Scientist: A phenylalanine on one of the target's helices is ringed by side chains from the binder, so let's begin there. The target is a bacterial polymerase beta nucleotidyltransferase domain-containing protein, possibly just one domain of it: MDIQTIKQKTTPLFQRYNVRKAALFGSVARGETQTGSDIDILVEMGKGRAFDFFSLQEELAERFGRRVDLVEYVALRPELKDSILADAVTVYESKP

The starting design is a minibinder of 81 residues: SAEEIVELLKDPSNWSRAFALLERMDLSDEDLREIAKAYAENLKDANDYQNDQVSDQLYSLQRKHPDKSKRLIKIYREVAQ

Colleague: That is the target's Phe51, and every structure, gain, loss and tie we discuss is a computational estimate, not a measurement. It meets the binder's Tyr39 and Leu43 from helix 3, Leu58 from helix 4, and Leu72, Ile73 and Tyr76 from helix 5. The target's Phe54 lies nearby, with a loop carrying Arg49 and Ala50 on one side and Glu58, Glu59 and Glu62 on the other.

Scientist: Each trial makes substitutions in the binder and is compared with the running best, initially the starting design. What does Y39L/L58V do?

Colleague: It is predicted to bind more weakly. Leu39 still touches the target's Phe51, and Val58 still meets Phe51 and Phe54, but smaller side chains may fill the space less well. The binder's Arg77 also loses its salt bridge to the target's Glu59.

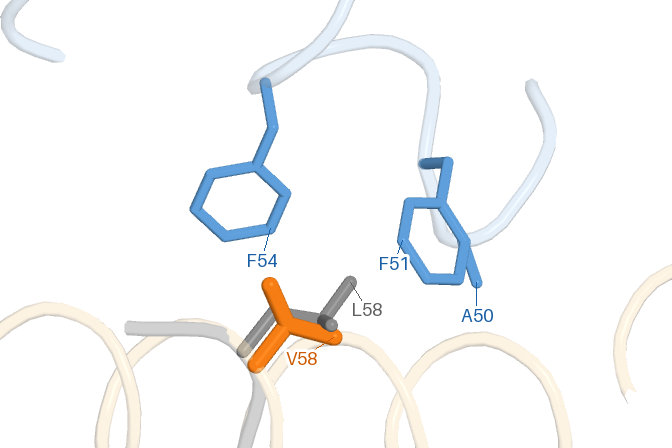
L58V near the target's Ala50, Phe51 and Phe54, with the old side chain gray, the new one orange and target residues blue. The close-ups each come from a single predicted structure, whose polar contacts are dashed; a bond that most other predictions lack is treated as absent in the text.

Scientist: And N51Q/Q62L, both in helix 4?

Colleague: That pair is predicted to weaken binding greatly, and no reliable bound arrangement emerges. The binder's Asn51 normally rests on the target's Arg49 and hydrogen-bonds to the backbone of Ala50, while Gln62 lies against the target's Phe54. Either lengthening the first amide or removing the second could be responsible.

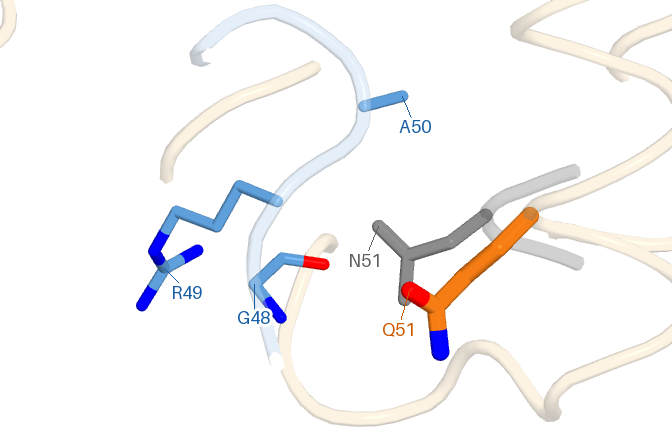
N51Q, overlaid on the earlier design's pose, near the target's Gly48, Arg49 and Ala50.

Scientist: How does Y39D/I73Q fare?

Colleague: It underperforms badly in silico, with no trustworthy placement. Tyr39 covers the target's Phe51, and Ile73 spans Phe51, Phe54 and Glu58. Burying a carboxylate and an amide against aromatic rings probably costs them their water without supplying hydrogen-bond partners.

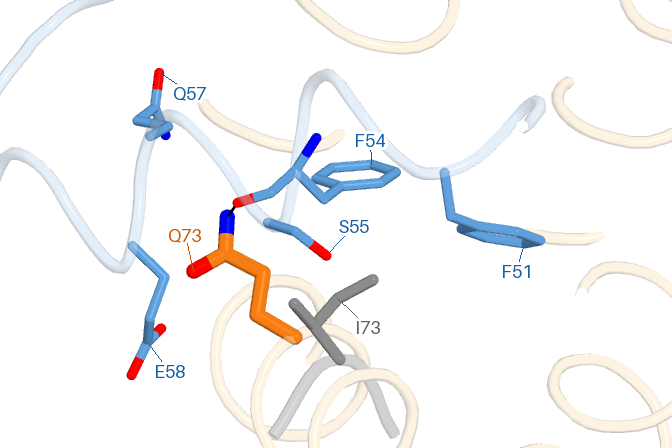
I73Q near the target's Phe51, Phe54 and Glu58.

Scientist: What about K44E/Y76R?

Colleague: Predicted binding is about the same, so the running best stays. Lys44 only grazes the target's Arg49, and Glu44 has no lasting contact. Arg76 takes over the tyrosine's contact with the target's Phe51, plausibly because its long stem and flat guanidinium can also lie against a ring.

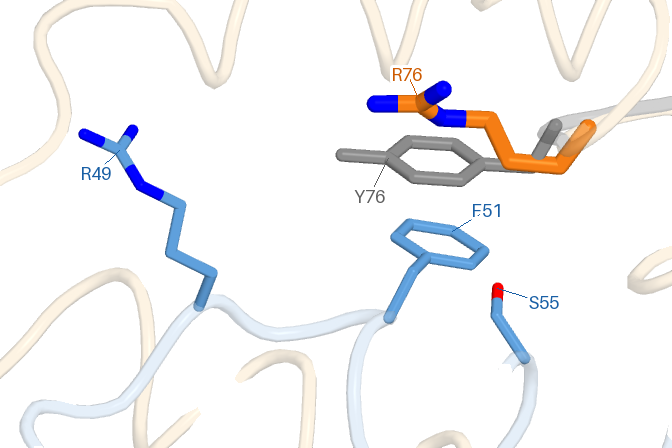
Y76R near the target's Arg49, Phe51 and Ser55.

Scientist: Suppose Y76R comes with a different partner, as L58S/Y76R?

Colleague: Then the design is predicted to bind far more weakly, and its position on the target is uncertain. Since Arg76 is tolerated in the previous trial, suspicion falls on Ser58. Leucine there contacts the target's Phe51 and Phe54, and a small polar serine would leave both poorly covered.

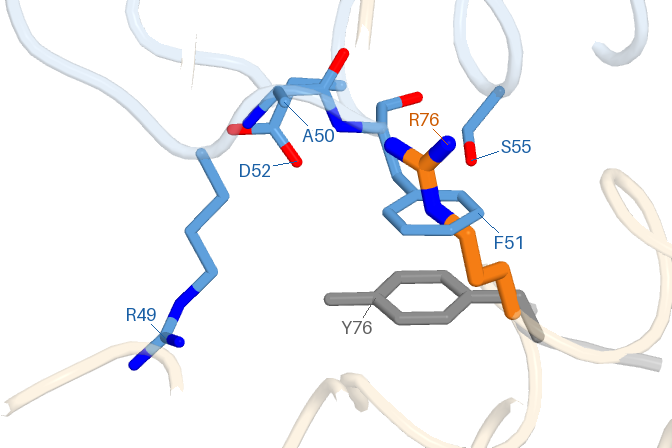
Y76R, overlaid on the earlier design's pose, near the target's Arg49, Phe51 and Ser55.

Scientist: What happens with L72I/K74W in helix 5?

Colleague: It is predicted to impair binding. Leu72 touches the target's Phe51, whereas Ile72, branched closer to the backbone, holds no steady contact. Trp74 merely trades lysine's glancing contact with the target's Glu58 for one with Glu62, which seems little compensation.

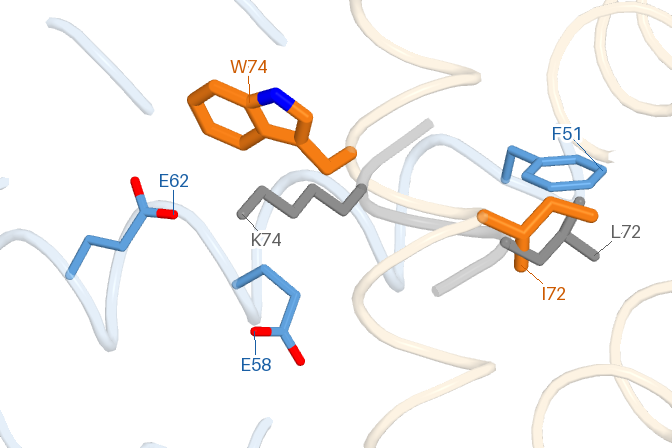
L72I and K74W near the target's Phe51, Glu58 and Glu62.

Scientist: And Y59H/K70R?

Colleague: This one is predicted to bind more tightly and becomes the running best, so both substitutions carry forward. Tyr59 meets only the target's Phe54, but the compact His59 ring lies against Phe53 too. Arg70 settles onto the target's Glu58, which lysine scarcely reaches, and the binder's Asn51 adds packing on Ala50. Either substitution, or both, may supply the gain.

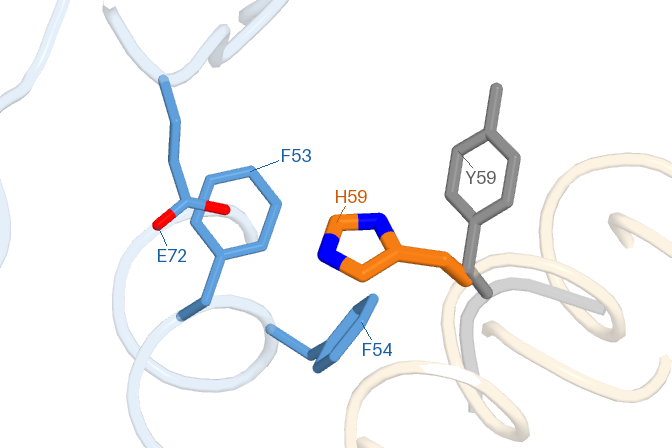
Y59H near the target's Phe53, Phe54 and Glu72.

Scientist: From that design, what does I73L/Y76H do?

Colleague: It is predicted to impair binding severely. Both new residues still touch the target's Phe51, but Leu73 lacks isoleucine's contact with Glu58. The binder's Leu72 also leaves Phe51, and Arg77 leaves the target's Ser55. Helix 5 appears to sit less well, despite a new hydrogen bond from His59 to the target's Glu72.

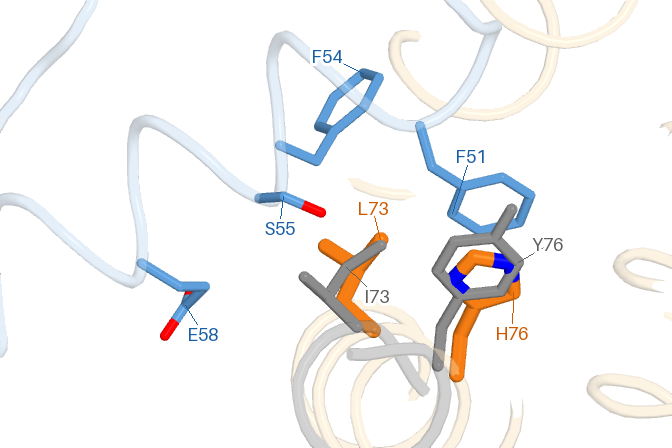
I73L and Y76H near the target's Phe51, Phe54, Ser55 and Glu58.

Scientist: How about N51T/H59L?

Colleague: The pair underperforms the running best in silico. The shorter Thr51 still touches the target's Ala50 but loses the backbone hydrogen bond and the contact with Arg49. Leu59 keeps the target's Phe54 and gives up Phe53. Both losses could matter.

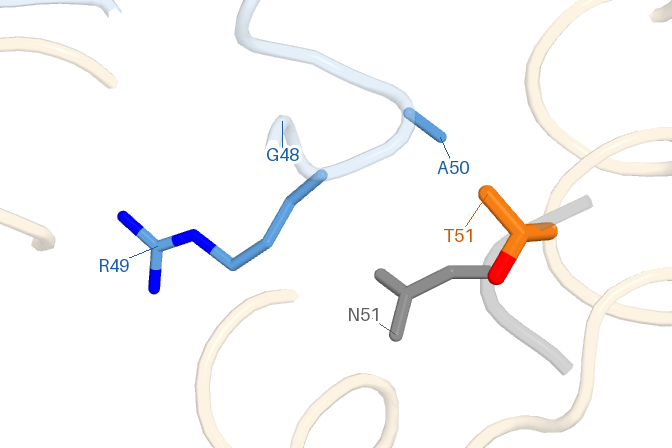
N51T near the target's Gly48, Arg49 and Ala50.

Scientist: What comes of I73F/Y76G?

Colleague: Binding is predicted to be much weaker, with no dependable model of the complex. Phe73 may be too bulky where isoleucine fits against the target's Phe51 and Phe54. Gly76 removes a ring from beside Phe51, and glycine also tends to destabilize helices.

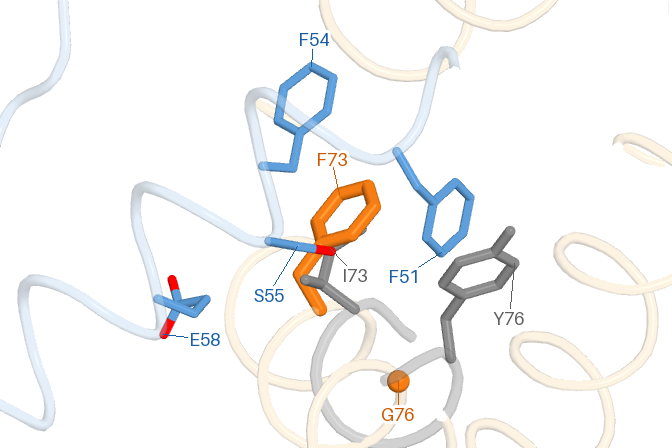
I73F and Y76G near the target's Phe51, Phe54, Ser55 and Glu58.

Scientist: And N51Q/L58F?

Colleague: It performs about equally in silico, and neither substitution is kept. Gln51 preserves the hydrogen bond to the target's Ala50 backbone, and Phe58 contacts the target's Phe51 and Phe54 as leucine does. Neighboring contacts shift, with gains and losses. Glutamine's acceptability here suggests Q62L is the larger problem in N51Q/Q62L, although the backgrounds differ.

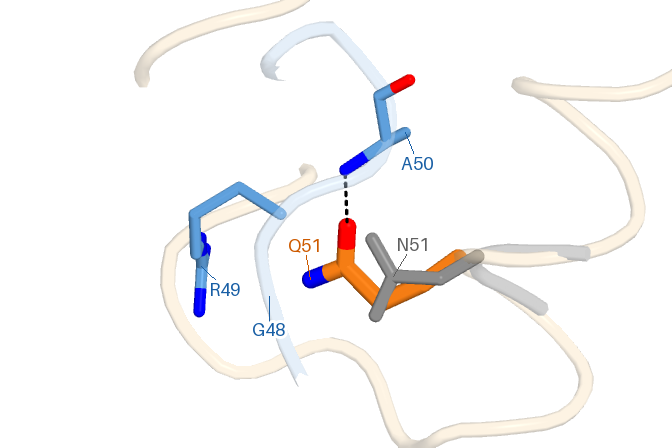
N51Q near the target's Gly48, Arg49 and Ala50.

Scientist: What is the result for L43R/K74W?

Colleague: It is predicted to weaken binding sharply. Leu43 lies on the target's Phe51, but Arg43 finds no stable partner, and the binder's Asn51 loses its hold on Arg49 and Ala50, hydrogen bond included. A charge here may disturb the fit against that loop. Trp74 now rests on the target's Glu62, without rescuing the design.

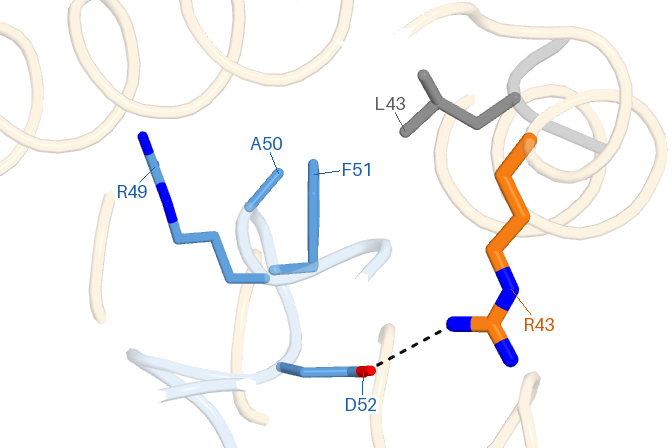
L43R near the target's Arg49, Ala50, Phe51 and Asp52.

Scientist: How does H59K/R70K compare?

Colleague: It is predicted to bind more weakly. Lys59 forms a salt bridge with the target's Glu72 and keeps Phe54, but loses Phe53, while Lys70 only brushes the target's Glu58. An exposed salt bridge competes with water, so it may not repay the lost packing.

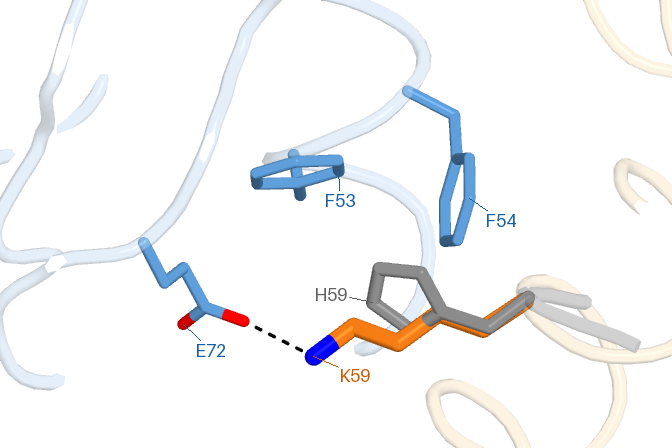
H59K near the target's Phe53, Phe54 and Glu72.

Scientist: And L58W/R70K?

Colleague: That underperforms by a wide margin in silico and yields no convincing bound structure. R70K also appears in the milder setback just before, so Trp58 is the likelier cause. Its double ring may overfill the space by the target's Phe51 and Phe54 that accepts leucine or phenylalanine.

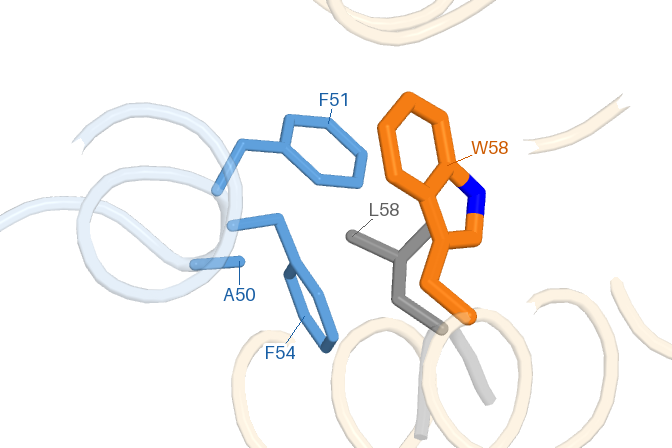
L58W near the target's Ala50, Phe51 and Phe54.

Scientist: What about L43V/R77K?

Colleague: Weaker binding is predicted. Val43 touches the target's Arg49 instead of Phe51. Lys77 still lies against the target's Glu59, but loses arginine's contact with Ser55 and its salt bridge to Glu62. Both substitutions preserve chemical class, yet they seem to lack the necessary reach.

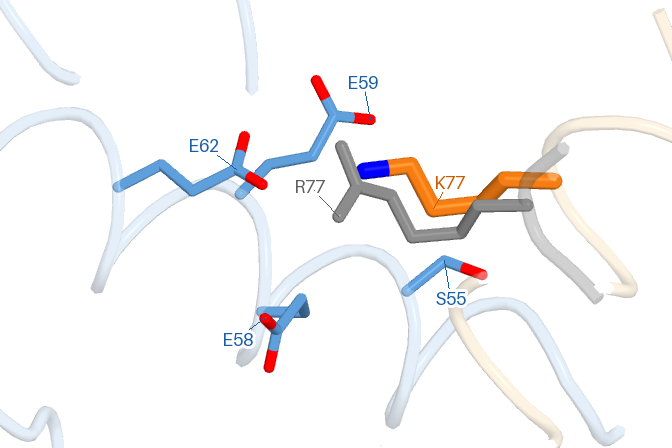
R77K near the target's Ser55, Glu58, Glu59 and Glu62.

Scientist: What does D48E/Q62V give?

Colleague: It is predicted to impair binding. Glu48 loses aspartate's faint contact with the target's Lys47. Val62 stays on the target's Phe54, but the binder's Ile73 comes off Phe51 and Asn51 comes off Arg49. Valine is shorter and a poorer helix former than glutamine, which might shift the packing, though the contacts don't establish that.

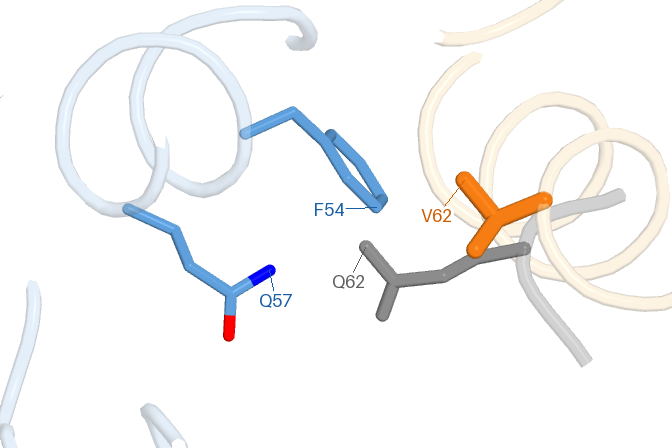
Q62V near the target's Phe54 and Gln57.

Scientist: And S69L/I73V?

Colleague: It outperforms the running best in silico and replaces it, carrying both substitutions forward. Ser69 has no steady target contact, whereas Leu69 adds a nonpolar surface against Phe54. Val73 gives up the target's Glu58 but keeps Phe51 and Phe54, and the binder's Gln62 gains a hydrogen bond to the target's Gln57. Fuller coverage of Phe54 is a plausible explanation, but neither substitution is tested alone.

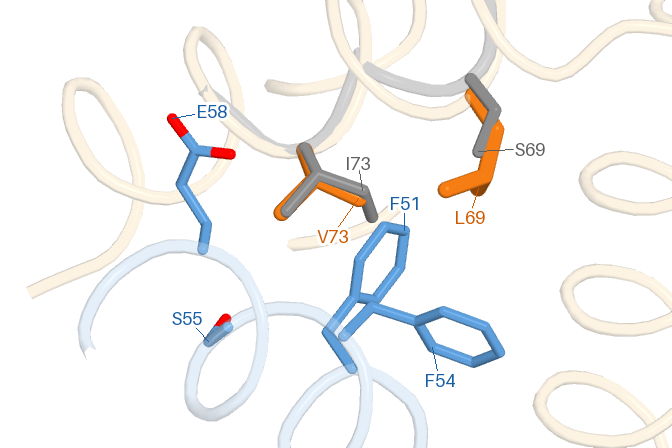
I73V and S69L near the target's Phe51, Phe54, Ser55 and Glu58.

Scientist: On that background, how does L58T/R77P do?

Colleague: It is predicted to bind far more weakly, with no credible placement. Thr58 puts a small polar group where leucine meets the target's two rings. Pro77 cannot reproduce arginine's salt bridge to the target's Glu62, and probably distorts helix 5 as well.

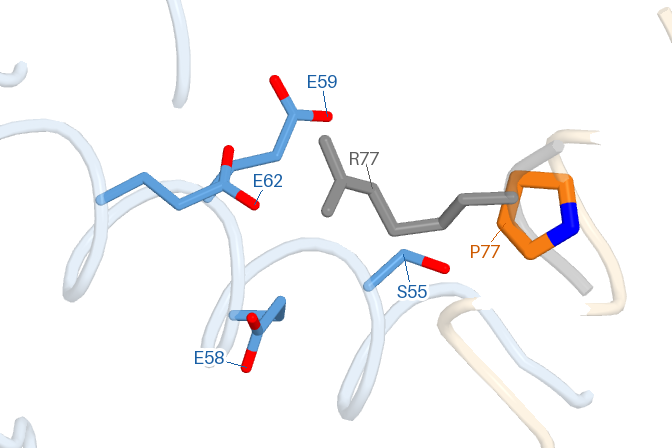
R77P, overlaid on the earlier design's pose, near the target's Ser55, Glu58, Glu59 and Glu62.

Scientist: And Y39P/L69D?

Colleague: That is predicted to weaken binding greatly. Pro39 still touches the target's Phe51 but may strain helix 3, and the charged Asp69 hardly meets Phe54. The binder's Leu72 also slips off Phe51, and Gln62 loses its hydrogen bond to the target's Gln57.

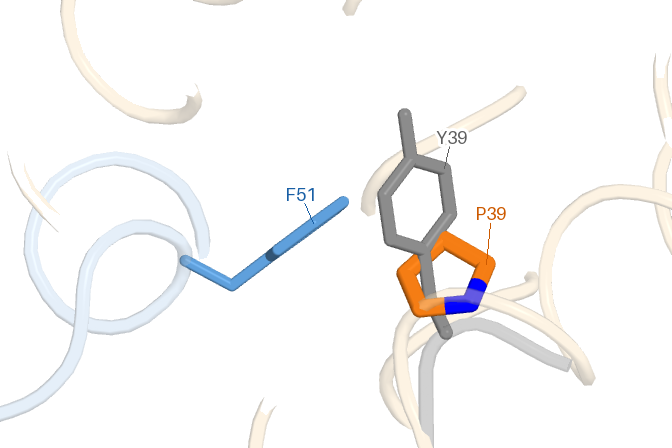
Y39P near the target's Phe51.

Scientist: Which design comes out best overall?

Colleague: The one carrying Y59H/S69L/K70R/I73V, which is predicted to bind far more tightly than the start, with a confidently modelled interface. Its sequence is: SAEEIVELLKDPSNWSRAFALLERMDLSDEDLREIAKAYAENLKDANDYQNDQVSDQLHSLQRKHPDKLRRLVKIYREVAQ

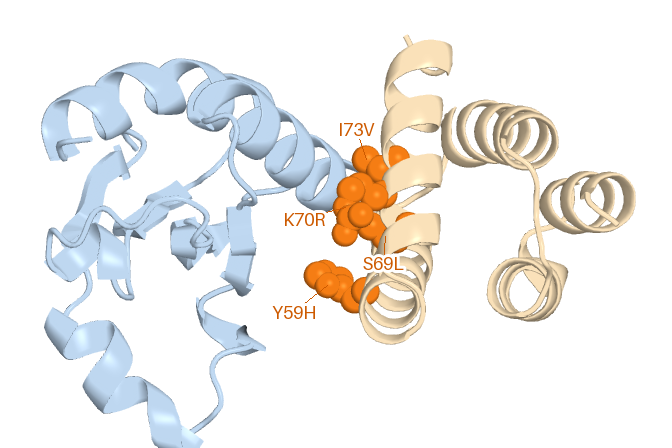
The whole final complex, with the target pale blue, the binder pale orange and side chains that differ from the start as orange spheres.

Scientist: So what does this target want from a binder?

Colleague: The predictions favor close, mostly nonpolar packing around the target's Phe51 and Phe54. The binder's Tyr39, Leu43, Leu72 and Tyr76 surround Phe51, with arginine tolerated at 76. Leu58 and Val73 touch both rings. Position 58 seems to need leucine or phenylalanine, and 73 a branched side chain like valine or isoleucine. Leu69 adds cover on Phe54, and His59 extends it to Phe53.

Around that core, they favor an amide at binder position 51 to bond with the target's Ala50 backbone, Gln62 to reach Gln57, and Arg77 to pair with Glu62. Asp48 also pairs with the target's Lys47 in the final model. Arg70 is less certain, since it ends up near the like charge of the target's Arg67.

Because the substitutions come in pairs, individual blame is an inference. Still, the predictions argue against charges at binder positions 39, 43 and 69, small polar residues or tryptophan at 58, bulky rings at 73, proline or glycine in the contacting helices, and trading aromatic packing for an exposed salt bridge.